A minibinder for the integron cassette protein Hfx-Cass5

The binder covered a patch of the target where largely hydrophobic strands met loops and helices bearing several charged side chains. That target was an integron cassette protein from Pseudomonadota containing an Hfx-Cass5 domain. Everything said here about structure and binding came from computed predictions, not measurements.

Target sequence: MDHFESVIVEYLRADRSLFVNTQLCIQLNAGPNPDVSGPHWYCDAVAVSLKNQSAYLCEITYANPPASLFKRLTGWDSQWTALRAALERDSGVPSSWSLRPWVFVPDALAARVDGFIDSLSLSEMPRPRVTRIEQVMPWLYRSWDRVESADNQ

Starting binder, 91 residues: SELVELILRSLEEIVERIRELLEEIRSEEGEEERREKSEIFARRLRFFNNIYDDIKERYEEVKDDGDEEDKRELYENTKALAEYLEDLINQ

Here is the predicted structure of the unmutated complex.
Amino acid sequence: MDHFESVIVEYLRADRSLFVNTQLCIQLNAGPNPDVSGPHWYCDAVAVSLKNQSAYLCEITYANPPASLFKRLTGWDSQWTALRAALERDSGVPSSWSLRPWVFVPDALAARVDGFIDSLSLSEMPRPRVTRIEQVMPWLYRSWDRVESADNQ
Amino acid sequence: SELVELILRSLEEIVERIRELLEEIRSEEGEEERREKSEIFARRLRFFNNIYDDIKERYEEVKDDGDEEDKRELYENTKALAEYLEDLINQ
């Protein structure tokens, strides 16, 4: 897990209503482990709100341009029904739960990412939530008082 | 403290129910069907264990240092996990 993923995971976990699974592989076919065959999607994290019966497919990128993010969102948009079915099969998340992409990008890229999302059909995929990584940092510092101080000791 | 103890007992009971379901899968007659069901269940269990580990970590924070609202929120999330796992078992 890279540094940005770790920061975002801690941000998500600081929200006491969210539970986070990291580096989840969503295999679209009934094949073996994801690195061996068949179409699949890696997800940086899946955040689950049991209380709200909802899940988020979280993607974190710092790349400029964010080409891999755009490719992933395009693929998810075109394959959303199959992706939901695969997640339901492998996680047991009920079909009645909401499932939505949640994208974390640098502030400098947010407008470009929003513009790209505007170009997607979104016929089945809900509009991705976009959060700027810089807005996460102050939130993390409040949570970090208990952790980073111990790490330096 | 009664809330904290109820949380723990609910999670232990649910884990035992999951073990019972795994045993039923192991008793499947067809080797191919047993393997497929085991693989799907193992993926679901891994997903659950991550959430369960997170709840246990929060429990350790709340049981000694949490106020009543922290304990109530954890109880509500644990009940929601129990409902999620009951749905998983009944699929």
């Amino acid at each position: 897990m890279d540094h940005f993923e770790s920061v975002i995971v801690e941000y998500l976990r600081a929200d006491r209503s969210l539970f986070v699974n990291t580096q989840l592989c969503i295999q679209l076919n009934a094949g073996p482990n994801p690195d061996v065959s068949g179409p699949h999607w890696y997800c940086d994290a899946v955040a689950v709100s049991l209380k709200n019966q909802s899940a988020y497919l979280c993607e974190i990128t710092y790349a400029n341009p964010p080409a891999s993010l755009f490719k992933r969102l395009t693929g998810w948009d075109s394959q959303w029904t199959a992706l939901r079915a695969a997640l339901e099969r492998d996680s047991g998340v009920p079909s009645s739960w909401s499932l939505r992409p949640w994208v974390f990008v640098p502030d400098a890229l947010a407008a470009r990412v929003d513009g790209f999302i505007d170009s997607l059909s979104l016929s089945e995929m809900p509009r991705p939530r976009v959060t700027r990584i810089e807005q996460v940092m102050p939130w993390l510092y409040r949570s970090w008082d208990r952790v980073e101080s111990a790490d330096n000791q | 403290s009664e809330l904290v103890e109820l949380i723990l007992r609910s999670l232990e009971e649910i884990v035992e129910r999951i073990r019972e379901l795994l045993e039923e899968i192991r008793s499947e007659e067809g080797e191919e069907e047993r393997r497929e069901k085991s693989e799907i269940f193992a993926r679901r269990l891994r997903f659950f264990n991550n959430i369960y580990d997170d709840i246990k970590e929060r429990y350790e924070e709340v049981k000694d240092d949490g106020d009543e609202e922290d304990k109530r929120e954890l109880y509500e999330n644990t009940k929601a996990l129990a409902e999620y796992l009951e749905d998983l078992i009944n699929q």

The binder's second helix lay across target F19, N21 and V48, while its third ran past target R16, L50 and W97. Below, residues belong to the binder unless identified as the target's.

1. A82G/Y84F changed the third helix. A82 had no steady target contact, whereas Y84 rested on target L50 and W97 and hydrogen-bonded to the target's S91 backbone. One would expect this variant to bind far more tightly than the start, and it became the current lead. F84 lost the hydrogen bond but added target G92 and V93 to its packing. A purely nonpolar ring may have suited this site, although neither swap was tested alone.

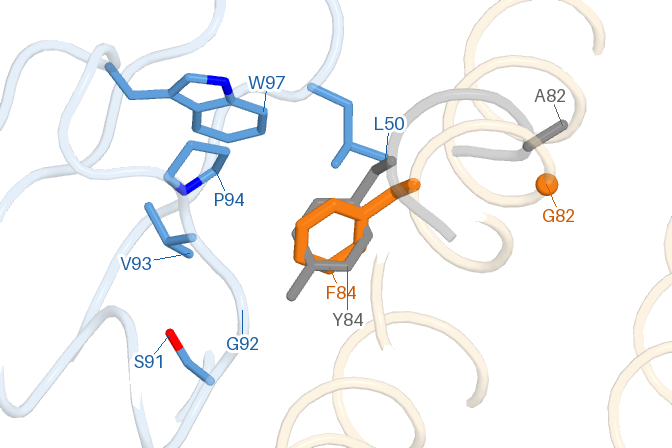
Y84F and A82G with target L50, G92, V93 and W97; old side chains are gray, new ones orange and target residues blue. The close-ups each come from a single predicted structure, whose polar contacts are dashed; some don't hold up in repeat predictions, and the text doesn't count them.

2. In N50G/D70E, the asparagine had hydrogen-bonded to target N21 and the aspartate had paired with target R16. This variant was predicted to bind about as well as the current lead, which stayed. G50 only grazed target N21, but the F47 backbone bonded to it, and E73 took over the salt bridge to target R16, perhaps compensating.

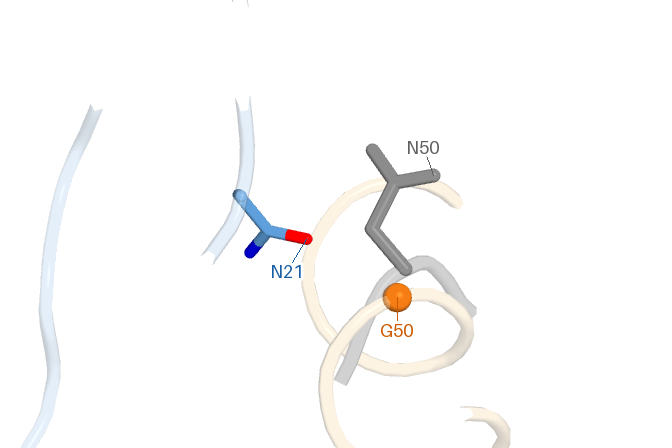
N50G beside target N21.

3. R44Q/F84Y replaced an arginine bonded to the backbone of target E88 and R89, and the ring lying between target L50 and W97. With these swaps, predicted affinity slipped. Q44 lost the bond to target E88, while Y84 bonded to the backbone of target S91 and V93. Either the lost positive charge or the cost of burying a hydroxyl could have been responsible.

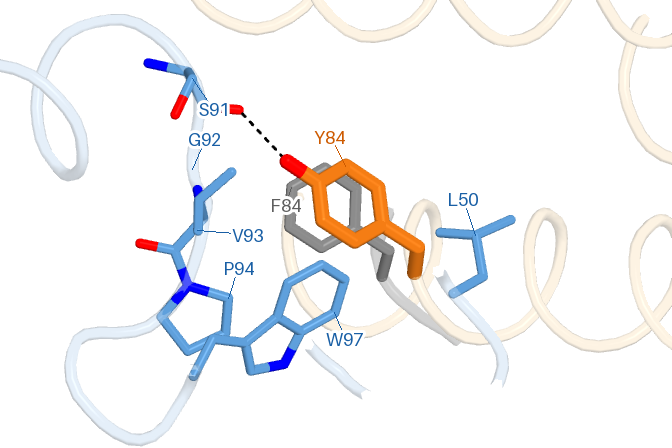
F84Y among target L50, S91, V93 and W97.

4. F47S/E61W altered a ring nestled among target N21, L24, V46, V48, S91 and V93, and a glutamate that brushed target R13. One would expect weaker binding than with the current lead. S47 reached only target S91 and W61 made no lasting contact, so the emptied hydrophobic pocket was the likely cause.

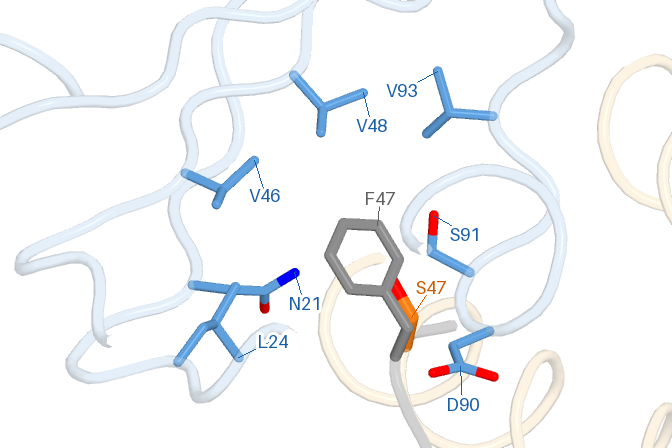
F47S with target L24, V46, V48 and S91.

5. F47V/E57Y/N77K changed that same ring, a glutamate at the fringe of target R13, and an asparagine touching target F19 and bonded to the target's R16 backbone. The variant was predicted to bind far worse. No reliable binding pose emerged, so contacts could not apportion the loss.

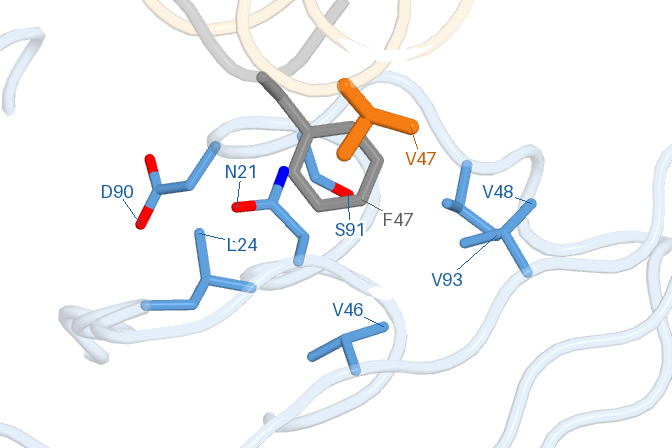
F47V with target L24, V46, V48 and V93.

6. Before R43K/F84M, R43 touched target N33 and formed a salt bridge with target D90, and F84 covered target L50, G92, V93 and W97. Modelled affinity fell with this pair. K43 kept the salt bridge, but M84 retained only target W97, suggesting that a flexible chain filled the site less well than a ring.

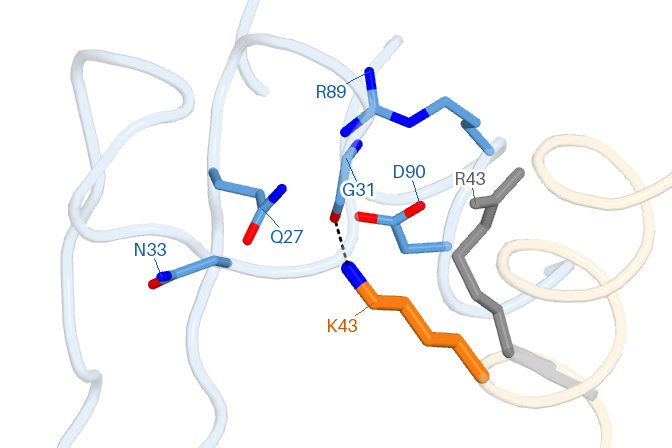
R43K near target G31, N33 and D90.

7. F47Y/A80S added hydroxyls to the pocket ring and to an alanine resting on target L50. One would expect this variant to bind far more weakly than the current lead. It could not be placed confidently on the target; possibly one or both hydroxyls were unwelcome in such nonpolar surroundings.

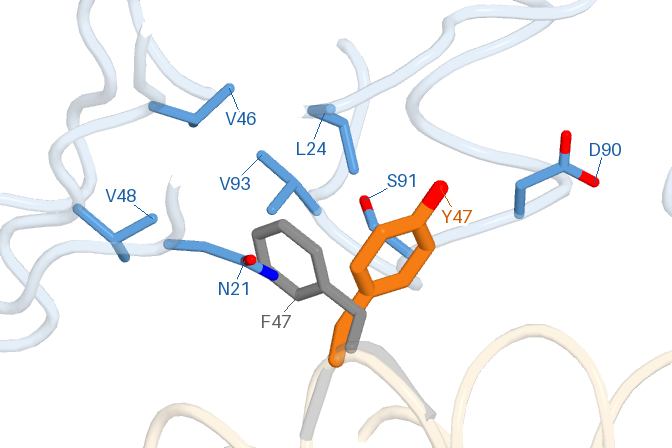
F47Y, laid onto the earlier design's pose, with target L24, V46 and V48.

8. R43E/D54Q replaced the salt-bridge partners of target D90 and R13, respectively. As modelled, the variant bound about equally well, and it was not kept. Both bridges disappeared, but Q54 stayed against target F19 and bonded to the target's V20 backbone. Either the bridges mattered little or the new contacts offset their loss.

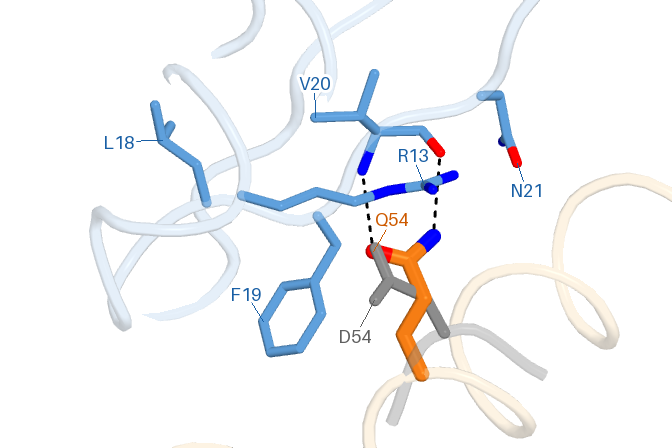
D54Q with target R13, F19 and V20.

9. F47L/D54Q changed the pocket ring and, again, the partner of target R13. Computed affinity was roughly preserved, and the current lead stood. L47 touched target N21, V48 and S91, and Q54 again bonded to target V20. Leucine apparently supplied enough hydrophobic bulk, at least alongside Q54.

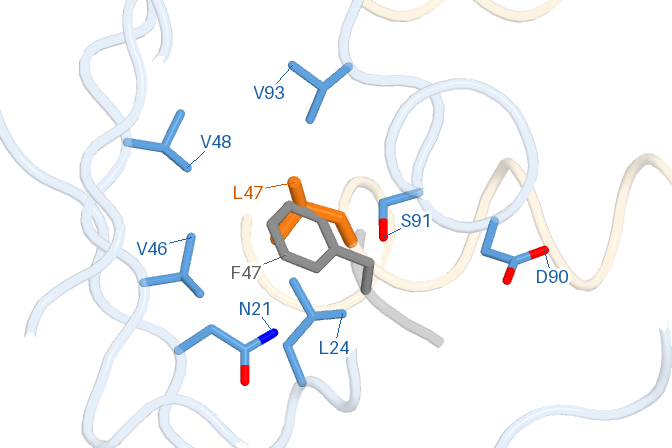
F47L among target N21, V48 and S91.

10. R43K/E57L/L81Y involved residues that had paired with target D90, skimmed target R13 and leaned on target L50, respectively. Much weaker binding than the current lead's would be expected. K43 kept its bridge, L57 had no steady partner and Y81 still met target L50, but A80 lost that residue and F47 lost target V46. The bulky tyrosine may have disturbed neighbouring packing.

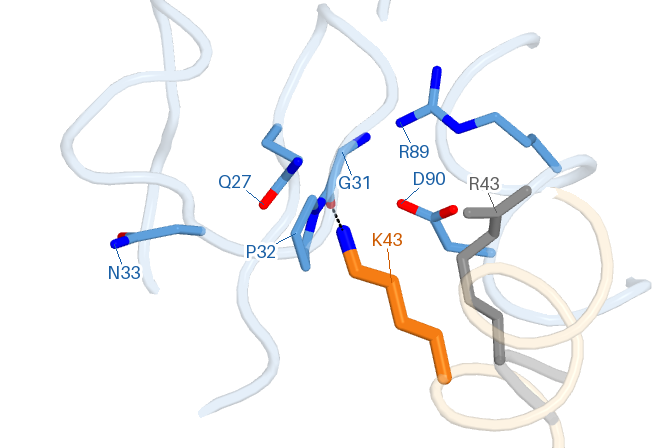
R43K near target Q27, N33 and D90.

11. F47S/I55K replaced the pocket ring and an isoleucine lying on target F19. This variant was predicted to bind far worse, and no dependable pose was found. The drop exceeded that of F47S/E61W, hinting that a charge beside target F19 added to the damage.

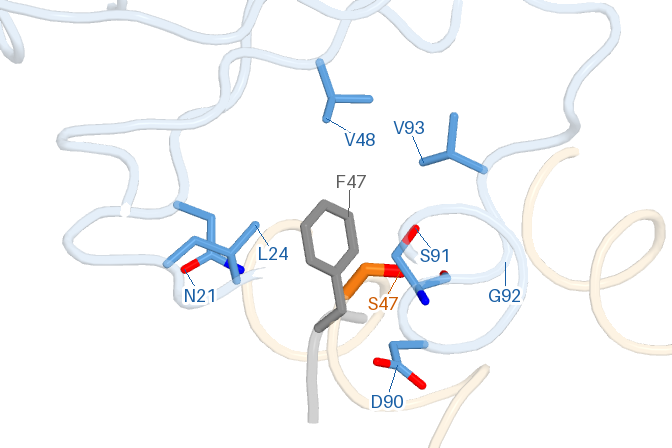
F47S, superimposed on the earlier design's pose, with target L24, V48 and V93.

12. F47N/D54S/E57D changed the pocket ring and both acidic residues near target R13. Predicted affinity declined here. N47 contacted only target S91, S54 kept only target F19, and D57 held nothing steadily. A polar residue in the pocket was again a plausible cause.

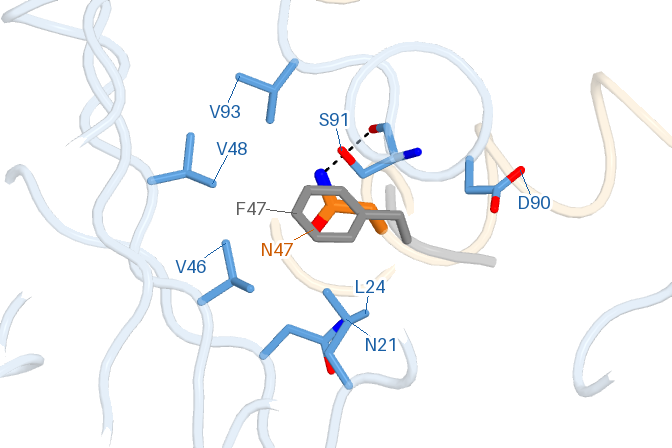
F47N with target V46, V48 and S91.

13. R44S/D70E altered the arginine lying along target E88 to G92 and the aspartate paired with target R16. One would expect looser binding than with the current lead. S44 scarcely reached target S91, while E73 again bridged to target R16. Since D70E had been tolerated in variant 2, the shortened side chain at 44 was the likelier culprit.

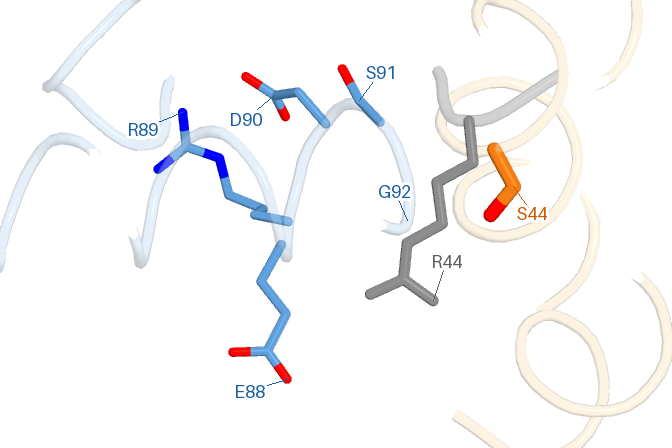
R44S beside target E88, R89, S91 and G92.

14. D54Q/L88I changed the partner of target R13 and a leucine in marginal contact with target S91 and G92. The variant was predicted to bind better and became the current lead. Q54 bonded to the target's V20 backbone, I88 settled against target G92, and D87 reached target P94. Earlier D54Q variants had merely broken even, which pointed toward I88 or the combination without proving either.

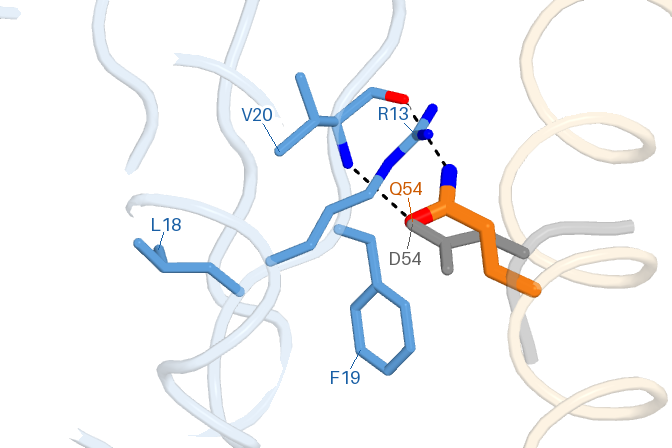
D54Q beside target R13, F19 and V20.

15. Of the residues changed in V4P/R44K/E61R, only R44 steadily touched the target, along its E88 to G92 stretch. Modelled affinity climbed, and all three swaps entered the current lead. K44 kept the packing but lost the hydrogen bonds; elsewhere E73 paired with target K51 and F84 reached target P94. Contacts at the swapped positions did not explain the gain.

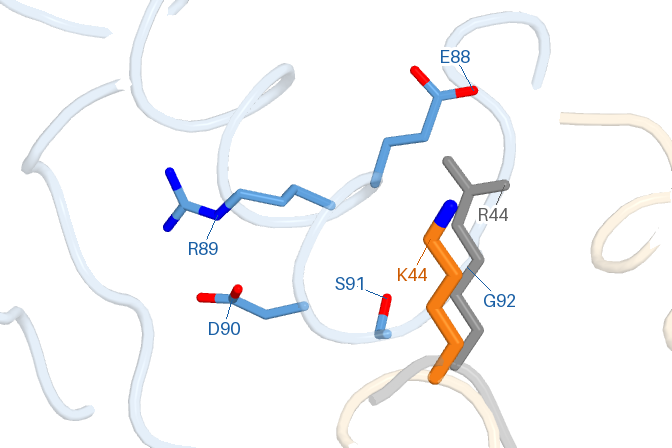
R44K with target R89, S91 and G92.

16. K44R/N50G changed the lysine against target R89, S91 and G92 and the asparagine against target N21. One would expect about the same binding as for the current lead, which was retained. R44 recovered its hydrogen bonds to the target backbone, and the F47 backbone bonded to target N21 as G50 withdrew. Arginine's extra bonds apparently added little.

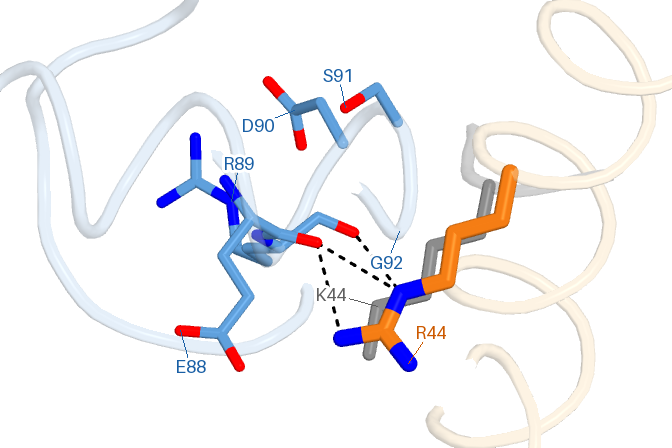
K44R with target E88, R89 and D90.

The best design was variant 15, carrying V4P/R44K/D54Q/E61R/A82G/Y84F/L88I. Its interface was confidently modelled, and it was predicted to bind far better than the start.

Final sequence: SELPELILRSLEEIVERIRELLEEIRSEEGEEERREKSEIFARKLRFFNNIYDQIKERYERVKDDGDEEDKRELYENTKALGEFLEDIINQ

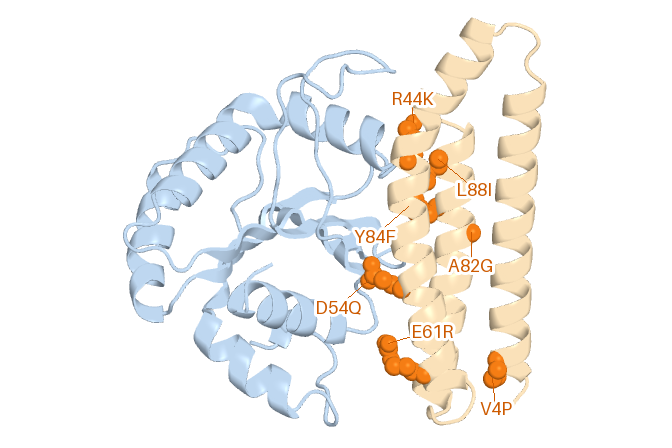
The final complex, with the target pale blue, the binder pale orange and side chains differing from the start as orange spheres.

Overall, the predictions favored two hydrophobic anchors: phenylalanine, or possibly leucine, at 47 against target V48 and its neighbours, and phenylalanine at 84 between target L50 and W97. Around them, the best design kept isoleucines at 51 and 55 on target F19, and A80 and L81 on target L50. The predictions also favored a long, positive side chain at 44, and Q54 together with I88, while positions 43, 50 and 70 appeared more forgiving. They disfavored variants with serine, asparagine, valine or tyrosine at 47, serine or glutamine at 44, tyrosine or methionine at 84, or K55, K77, S80 or Y81, although each of these was tried only alongside other swaps.